Designing a nanobody against a DUF5318 domain-containing protein

Target, a DUF5318 domain-containing protein: MRSERQIVDYALQRRSLLAAVRAGRVRVAQVCDADPYLLRAAKFHGRATDVACPVCRKEQLTHVSWVFGEKLGSVSGSARTPDEITRMSGTEEEFTVHVVEVCRTCRWNHLVQSYALGRPPQPKRTRGSRPPDRRTAIE

Starting nanobody, numbered sequentially along the chain: QVQLVESGGGLVQAGGSLRLSCAASGSIAGAFIVGWYRQAPGKQRELVAAIFRNGTTYYADSVKGRFTLSRDNAKNTVYLQMNSLKPEDTAVYYCNVQRGGPYWGQGTQVTVSS

A model of the two together, with the target as the first chain:
Amino acid sequence: MRSERQIVDYALQRRSLLAAVRAGRVRVAQVCDADPYLLRAAKFHGRATDVACPVCRKEQLTHVSWVFGEKLGSVSGSARTPDEITRMSGTEEEFTVHVVEVCRTCRWNHLVQSYALGRPPQPKRTRGSRPPDRRTAIE
Amino acid sequence: QVQLVESGGGLVQAGGSLRLSCAASGSIAGAFIVGWYRQAPGKQRELVAAIFRNGTTYYADSVKGRFTLSRDNAKNTVYLQMNSLKPEDTAVYYCNVQRGGPYWGQGTQVTVSS
Repeated sequence: MRSERQIVDYALQRRSLLAAVRAGRVRVAQVCDADPYLLRAAKFHGRATDVACPVCRKEQLTHVSWVFGEKLGSVSGSARTPDEITRMSGTEEEFTVHVVEVCRTCRWNHLVQSYALGRPPQPKRTRGSRPPDRRTAIE
Repeated sequence: QVQLVESGGGLVQAGGSLRLSCAASGSIAGAFIVGWYRQAPGKQRELVAAIFRNGTTYYADSVKGRFTLSRDNAKNTVYLQMNSLKPEDTAVYYCNVQRGGPYWGQGTQVTVSS
């Protein structure tokens, strides 16, 4: 089973920003500014949620997940579906996922959370350690 | 149409610094993610660092602690400050936002001599 590590939650930043919008300190246009690429990623790689848009309340938000990792090669920096990310978690070295919520109606967008998946980095070990060789790895 | 222009490359000795700029024309200030990529001769283009609109960053392990991204949304410009440069950092550097497809500019050459 995959297990998210190093979780960053943006809920406090989101709440603060929405309070500023309600107070008139931040204009709706300044937060409903999803660019065309983000909207396209939401359409083709997004996952529907049950959460209503906090600004327009006309649709349920879509989550888009972006993956980053040096060992991901050309995949690094791309949007991926939940199924792809689940498969990557079982096969890849450590990478990070950044989850964004998007309203495709009014273009509200905000980071939701980020976390690490994949095999954890292997720190140096003194116990049982020796250089693995295919023929002598049991040493 | 949105156009991205990289600048700030050059020749520098190991241990030196450079600051790259990615200037956008048009409405790139709305770009959700801007990434810096590099490509050494004979190698695949790789993502070095990325910055989200809210300032959150990603760095590849090979550059973490040495490179710093920032963005100036008023000037529609993203900066990559590269410190403690190594010969392994030698490459053509590109910035990209994934607006309107996979456009890549000419990039800016960074050469780090030993």

All structures and binding effects here are computed, not measured.

1. The first round swaps A to L at position 50 and R to L at position 99 of the binder, and computed binding goes down sharply. In the starting baseline, A50 in CDR2 rests against target F68, while R99 in CDR3 has no lasting partner. The variant cannot be placed reliably on the target. Leucine may crowd the space beside F68, though the two swaps cannot be separated.

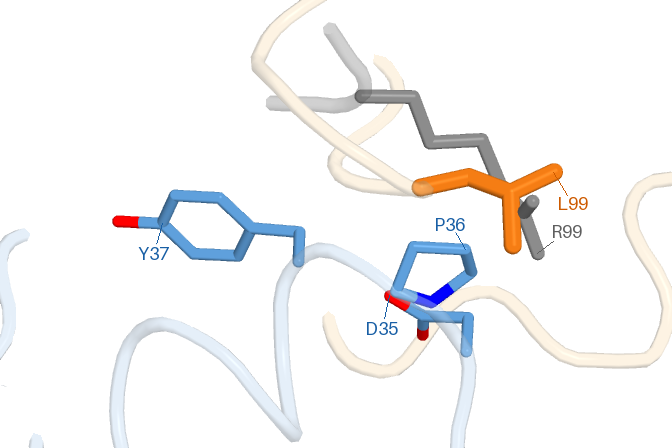
R to L at position 99, overlaid on the baseline pose, with the old side chain gray, the new one orange and target D35, P36 and Y37 blue. Dashes in these pictures mark polar contacts in a single prediction; some don't hold up in repeat predictions, and the text doesn't count them.

2. With R to K at position 53 and Y to R at position 58, both in CDR2, predicted affinity is far lower. Lysine keeps the salt bridge to target D33 and the hydrogen bond to target N109, but loses the links to target D35 and the D33 backbone. Y58 lies against target F68 and G69 and hydrogen-bonds to the E70 backbone, whereas arginine turns to target T96 and H98. Losing the aromatic contact may outweigh the new bonds formed here and elsewhere.

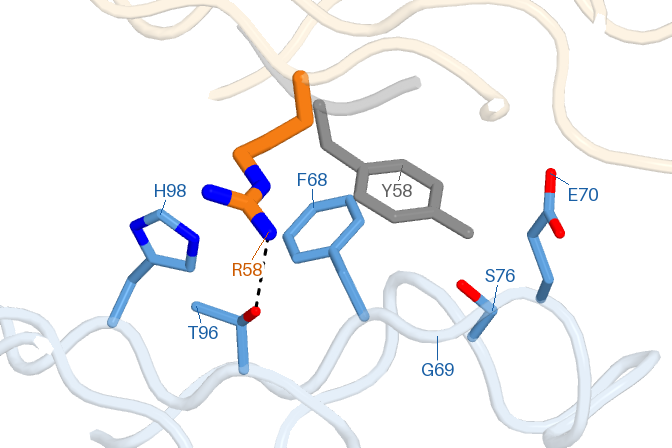
Y to R at position 58, with target F68, G69, E70, T96 and H98.

3. Swapping A to F at position 50 and T to I at position 56 is predicted to diminish binding greatly. T56 in CDR2 only grazes target Y10, H98 and L111, and the variant has no dependable binding position. As in round 1, a bulky side chain may not fit where alanine meets target F68.

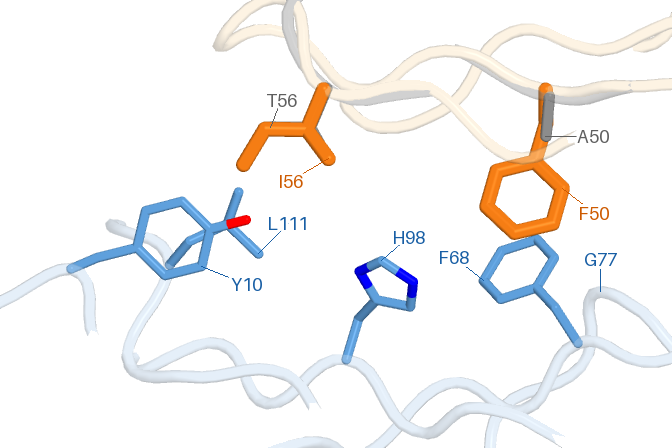
A to F at position 50 and T to I at position 56, overlaid on the baseline pose near target Y10, F68, H98 and L111.

4. G to M at position 30 and N to S at position 54 give a design far inferior by the score. G30 in CDR1 has no stable contact, and N54 in CDR2 just brushes target Y10 and L111. Such sparse contacts do not explain why no convincing complex forms.

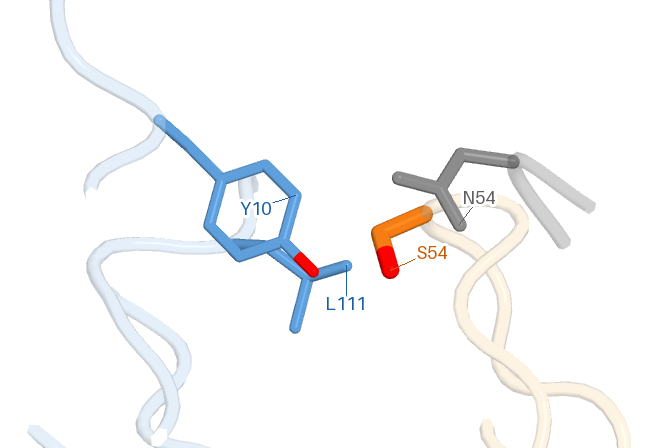
N to S at position 54, overlaid on the baseline pose beside target Y10 and L111.

5. Next come I to W at position 33 and F to V at position 52, and computed binding goes down steeply. The binder's I33 in CDR1 touches target W66, and its F52 in CDR2 sits against target F68, H98 and L111. The variant's placement is uncertain. Enlarging one hydrophobic side chain while shrinking the other plausibly spoils the fit to this largely aromatic patch.

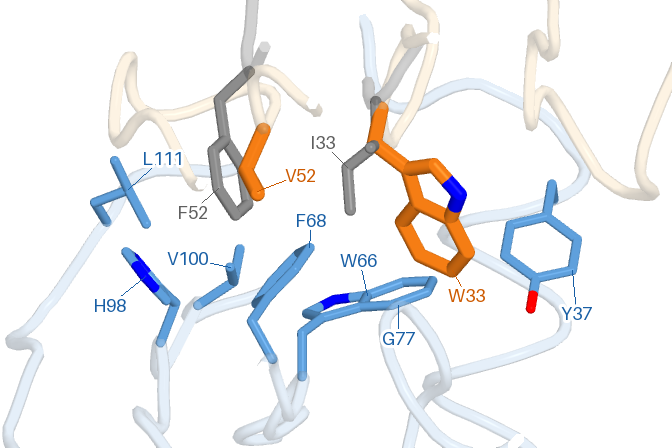
I to W at position 33 and F to V at position 52, overlaid on the baseline pose with target W66, F68, H98 and L111.

6. Swaps of G to R at position 30 and Y to H at position 58 leave predicted affinity lower. R30 gains a salt bridge to target D33. H58 still meets target F68, but gives up tyrosine's contacts with G69 and the E70 backbone. The smaller ring may cost more than the new charge pair returns.

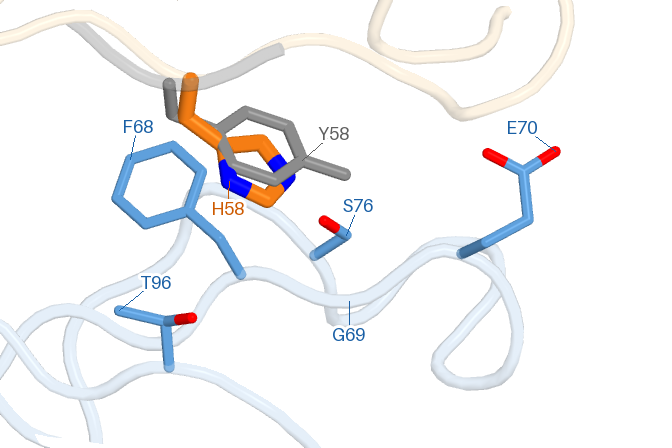
Y to H at position 58, with target F68, G69 and E70.

7. Pairing F to L at position 32 with F to H at position 52 is predicted to diminish binding severely. F32 in CDR1 leans on target L38 and V100, and its backbone hydrogen-bonds to target D35. No reliable complex emerges for the variant. The more polar histidine may be a poor match for the hydrophobic surface under F52.

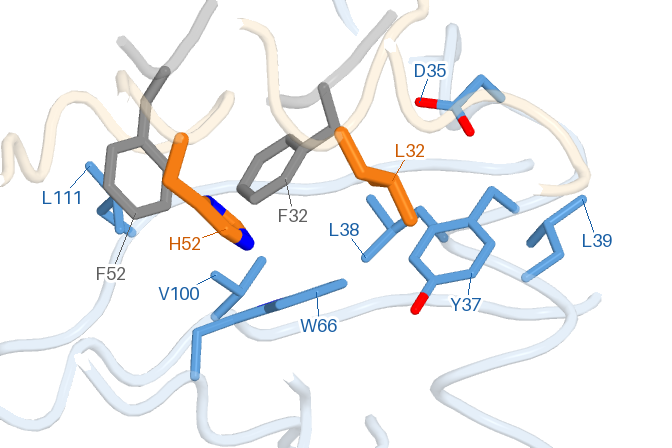
F to L at position 32 and F to H at position 52, overlaid on the baseline pose with target D35, L38, V100 and L111.

8. This round swaps F to Q at position 32 and F to L at position 52, and the result is far inferior by the score. Again the binder has no settled position. Leucine is hydrophobic but lacks the flat ring that meets target F68 and H98. Rounds 5, 7 and 8 together suggest that this ring matters, although each includes a second swap.

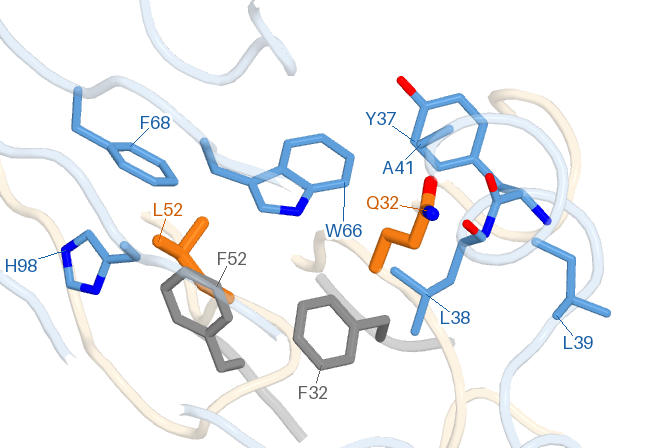
F to Q at position 32 and F to L at position 52, overlaid on the baseline pose with target L38, W66, F68 and H98.

9. Combining F to N at position 32 with G to D at position 100 is predicted to boost binding, and this design becomes the baseline. N32 keeps the backbone bond to target D35 and the contact with L38, but leaves V100. Position 100 of the binder, in CDR3, has no steady partner before or after. Elsewhere, the binder's N54 gains a hydrogen bond to target Q13 and settles against L111, while its R53 trades the salt bridge with target D35 for a bond to the target's Q30 backbone. The benefit may therefore be indirect, arising from how CDR2 sits.

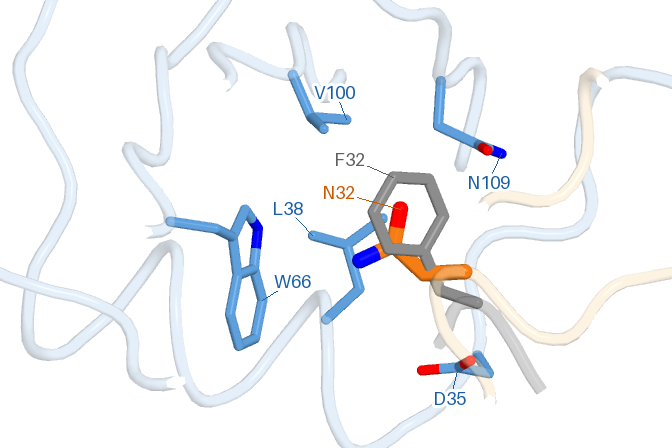
F to N at position 32, with target D35, L38 and V100.

10. After swapping I to P at position 33 and N to H at position 54, computed binding goes down. Proline touches target F68 as well as W66, but the neighbouring N32 loses its backbone bond to target D35. H54 drops the bond to target Q13 and only skims H110 and L111. Proline may constrain CDR1 unfavorably, and histidine may fit less well than asparagine.

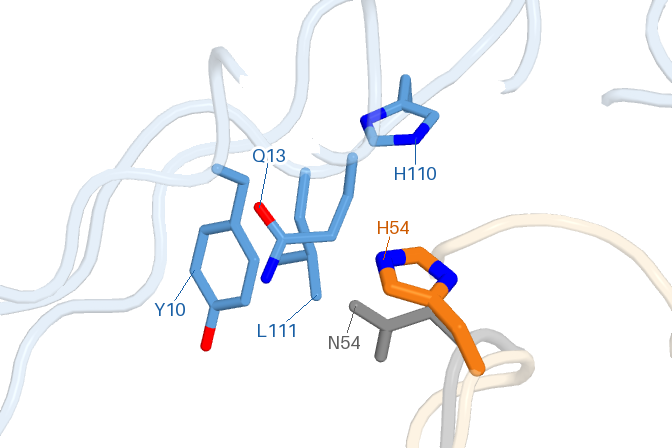
N to H at position 54, with target Q13, H110 and L111.

11. For G to L at position 30 with N to D at position 54, predicted affinity is much lower. G30 lies at the fringe of target D33 and D35, and N54 engages target Q13 and L111. The variant cannot be positioned with confidence. Aspartate has asparagine's shape but lacks its side-chain hydrogen-bond donor, and its charge may be unwelcome beside L111.

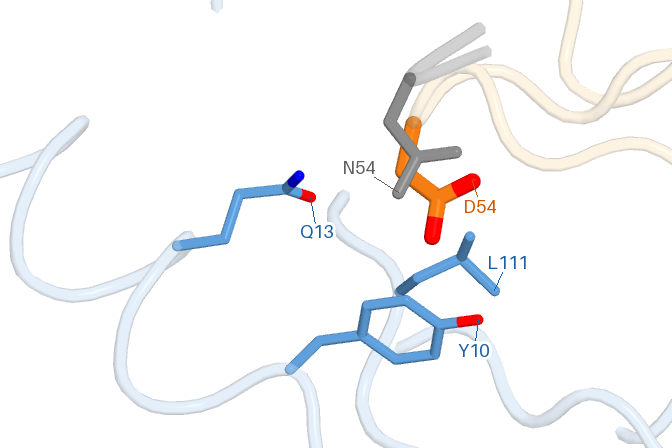
N to D at position 54, overlaid on the baseline pose with target Y10, Q13 and L111.

12. Y to S at position 58 and R to H at position 99 are together predicted to diminish binding greatly. In this baseline, R99 bonds to the backbone of target S74 and lies along G77 and S78, near the target's like-charged R80. The variant yields no trustworthy arrangement. Serine is probably too small to replace tyrosine's cover of target F68 and G69, and losing arginine may add to the cost.

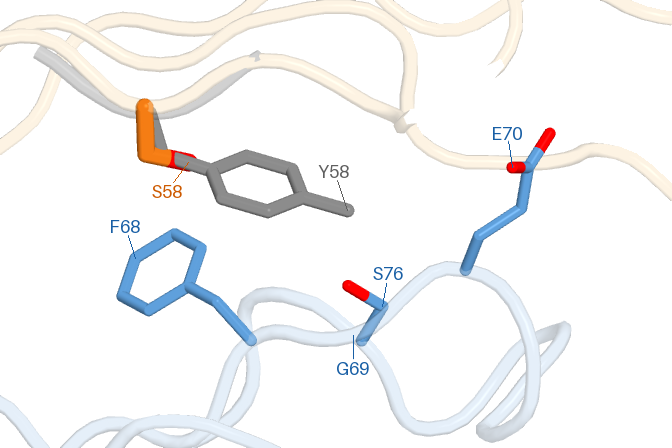
Y to S at position 58, overlaid on the baseline pose with target F68, G69 and E70.

13. With G to S at position 30 and Y to W at position 58, computed binding goes up, and both swaps enter the baseline. S30 rests against target D33, which glycine hardly reached. W58 keeps the contacts with target F68 and G69 without tyrosine's bond to the E70 backbone. Alongside the arginine, histidine and serine variants, this suggests that a broad aromatic face matters more here than that hydrogen bond.

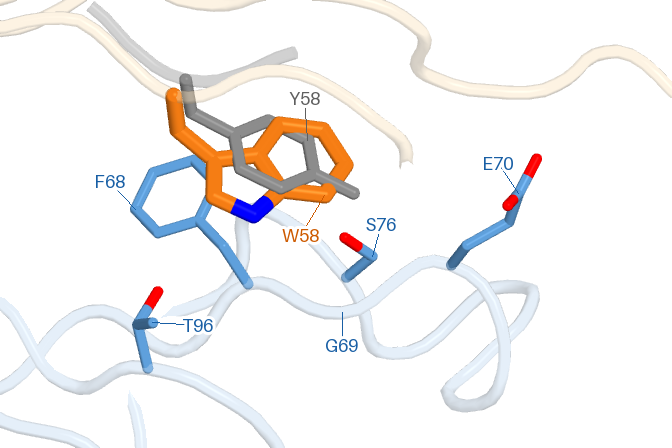
Y to W at position 58, with target F68, G69 and E70.

14. The design carrying T to V at position 56 and P to D at position 102 is far inferior by the score. T56 now hydrogen-bonds to target Y10 and touches L111. Valine touches both but has no hydroxyl to make the bond. In CDR3, P102 has no regular contact and D102 only grazes target Y37. The binder's S30 also leaves target D33, although its R53 and Q98 gain hydrogen bonds. The missing hydroxyl or the loss of proline's rigidity could be responsible.

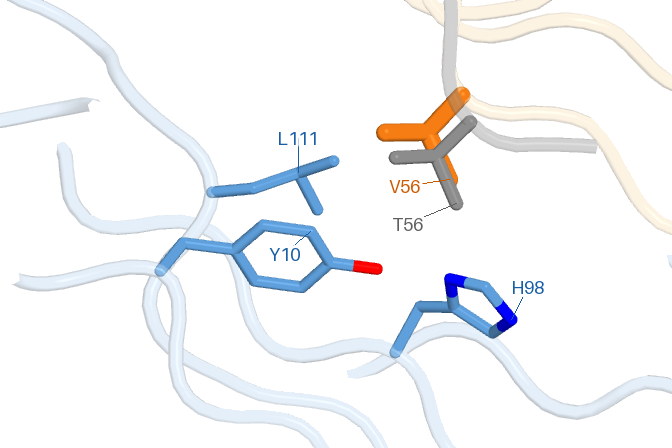
T to V at position 56, with target Y10, H98 and L111.

15. Swapping R to K at position 53 and R to I at position 99 makes predicted affinity higher, and the pair is carried forward. K53 retains the salt bridge to target D33 and the bond to N109, losing the one to the Q30 backbone. R99 has no persistent contact in the outgoing baseline, whereas I99 makes a backbone-to-backbone hydrogen bond with target Y37. Isoleucine may help by shaping CDR3. Since lysine is tolerated here, the loss in round 2 may owe more to position 58.

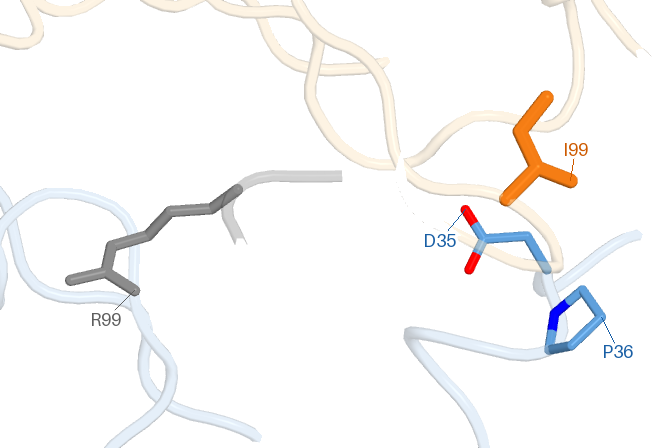
R to I at position 99, with the earlier binder overlaid on the new pose near target D35 and P36.

16. Two CDR3 swaps, Q to R at position 98 and D to F at position 100, are predicted to diminish binding. R98 keeps glutamine's contact with target Y37 and adds a hydrogen bond to it. D100 now rests on target P36, while F100 reaches target W66 instead. The backbone bond between I99 and target Y37 disappears, suggesting that the larger side chains shift the loop.

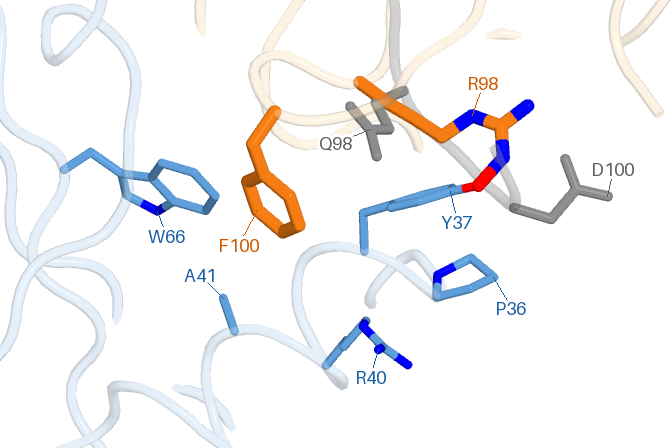
Q to R at position 98 and D to F at position 100, with target P36, Y37 and W66.

17. With A to Y at position 50 and I to S at position 99, computed binding goes down sharply. Y50 keeps the contact with target F68 and adds packing and a hydrogen bond to H98, while S99 preserves the backbone bond to target Y37. However, the binder's F52 loses contact with target W66, and its T56 loses the bond to target Y10. Bulk at position 50 may displace its neighbours, consistent with rounds 1 and 3.

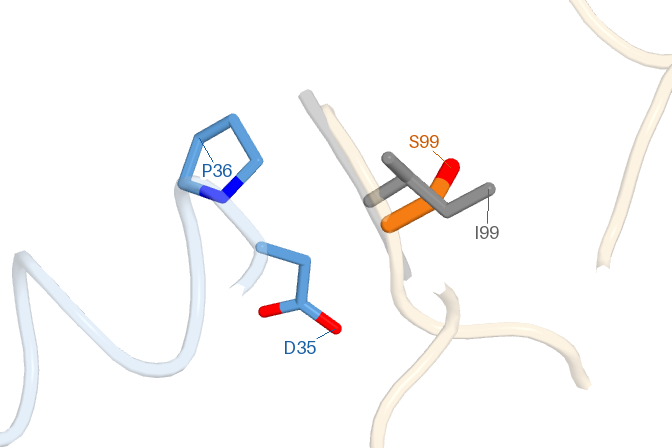
I to S at position 99, with target D35 and P36.

The best design comes from round 15. It is far superior to the start by the score, and its interface is predicted with confidence. It carries S30, N32, K53, W58, I99 and D100.

Final nanobody: QVQLVESGGGLVQAGGSLRLSCAASGSIASANIVGWYRQAPGKQRELVAAIFKNGTTWYADSVKGRFTLSRDNAKNTVYLQMNSLKPEDTAVYYCNVQIDGPYWGQGTQVTVSS

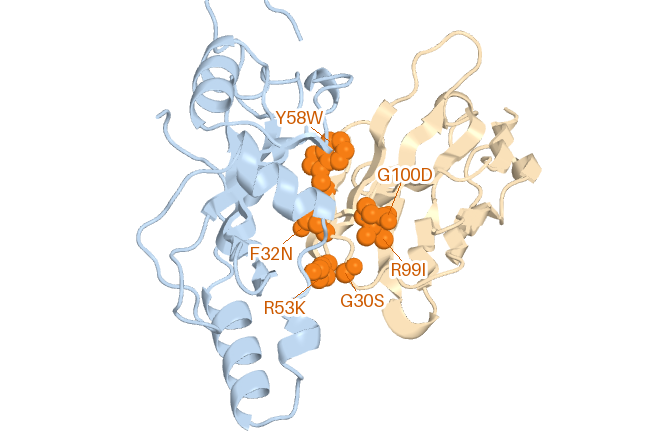
The final complex, with the target pale blue, the binder pale orange and side chains that differ from the start as orange spheres.

The predictions favor a binder that covers the target's hydrophobic patch with aromatic CDR2 side chains: F52 against target W66, F68, H98, V100 and L111, and W58 against target F68 and G69. The binder's I33, framework L47 and a small A50 complete this core, while framework residues 60 to 62 meet target E70.

Around the core, they favor polar binder residues: S30 and a positive residue 53 at target D33, N32 at target D35 and L38, N54 at target Q13, and T56 at target Y10. In CDR3, they favor Q98, I99 and D100 lying along target P36 and Y37 with the backbone bond intact.

Because every swap is tested in a pair, these preferences remain inferences. The predictions argue against enlarging position 50, replacing F52, putting a small or charged residue at 58, or giving up the hydrogen bonds at 54 and 56, even when new contacts appear elsewhere.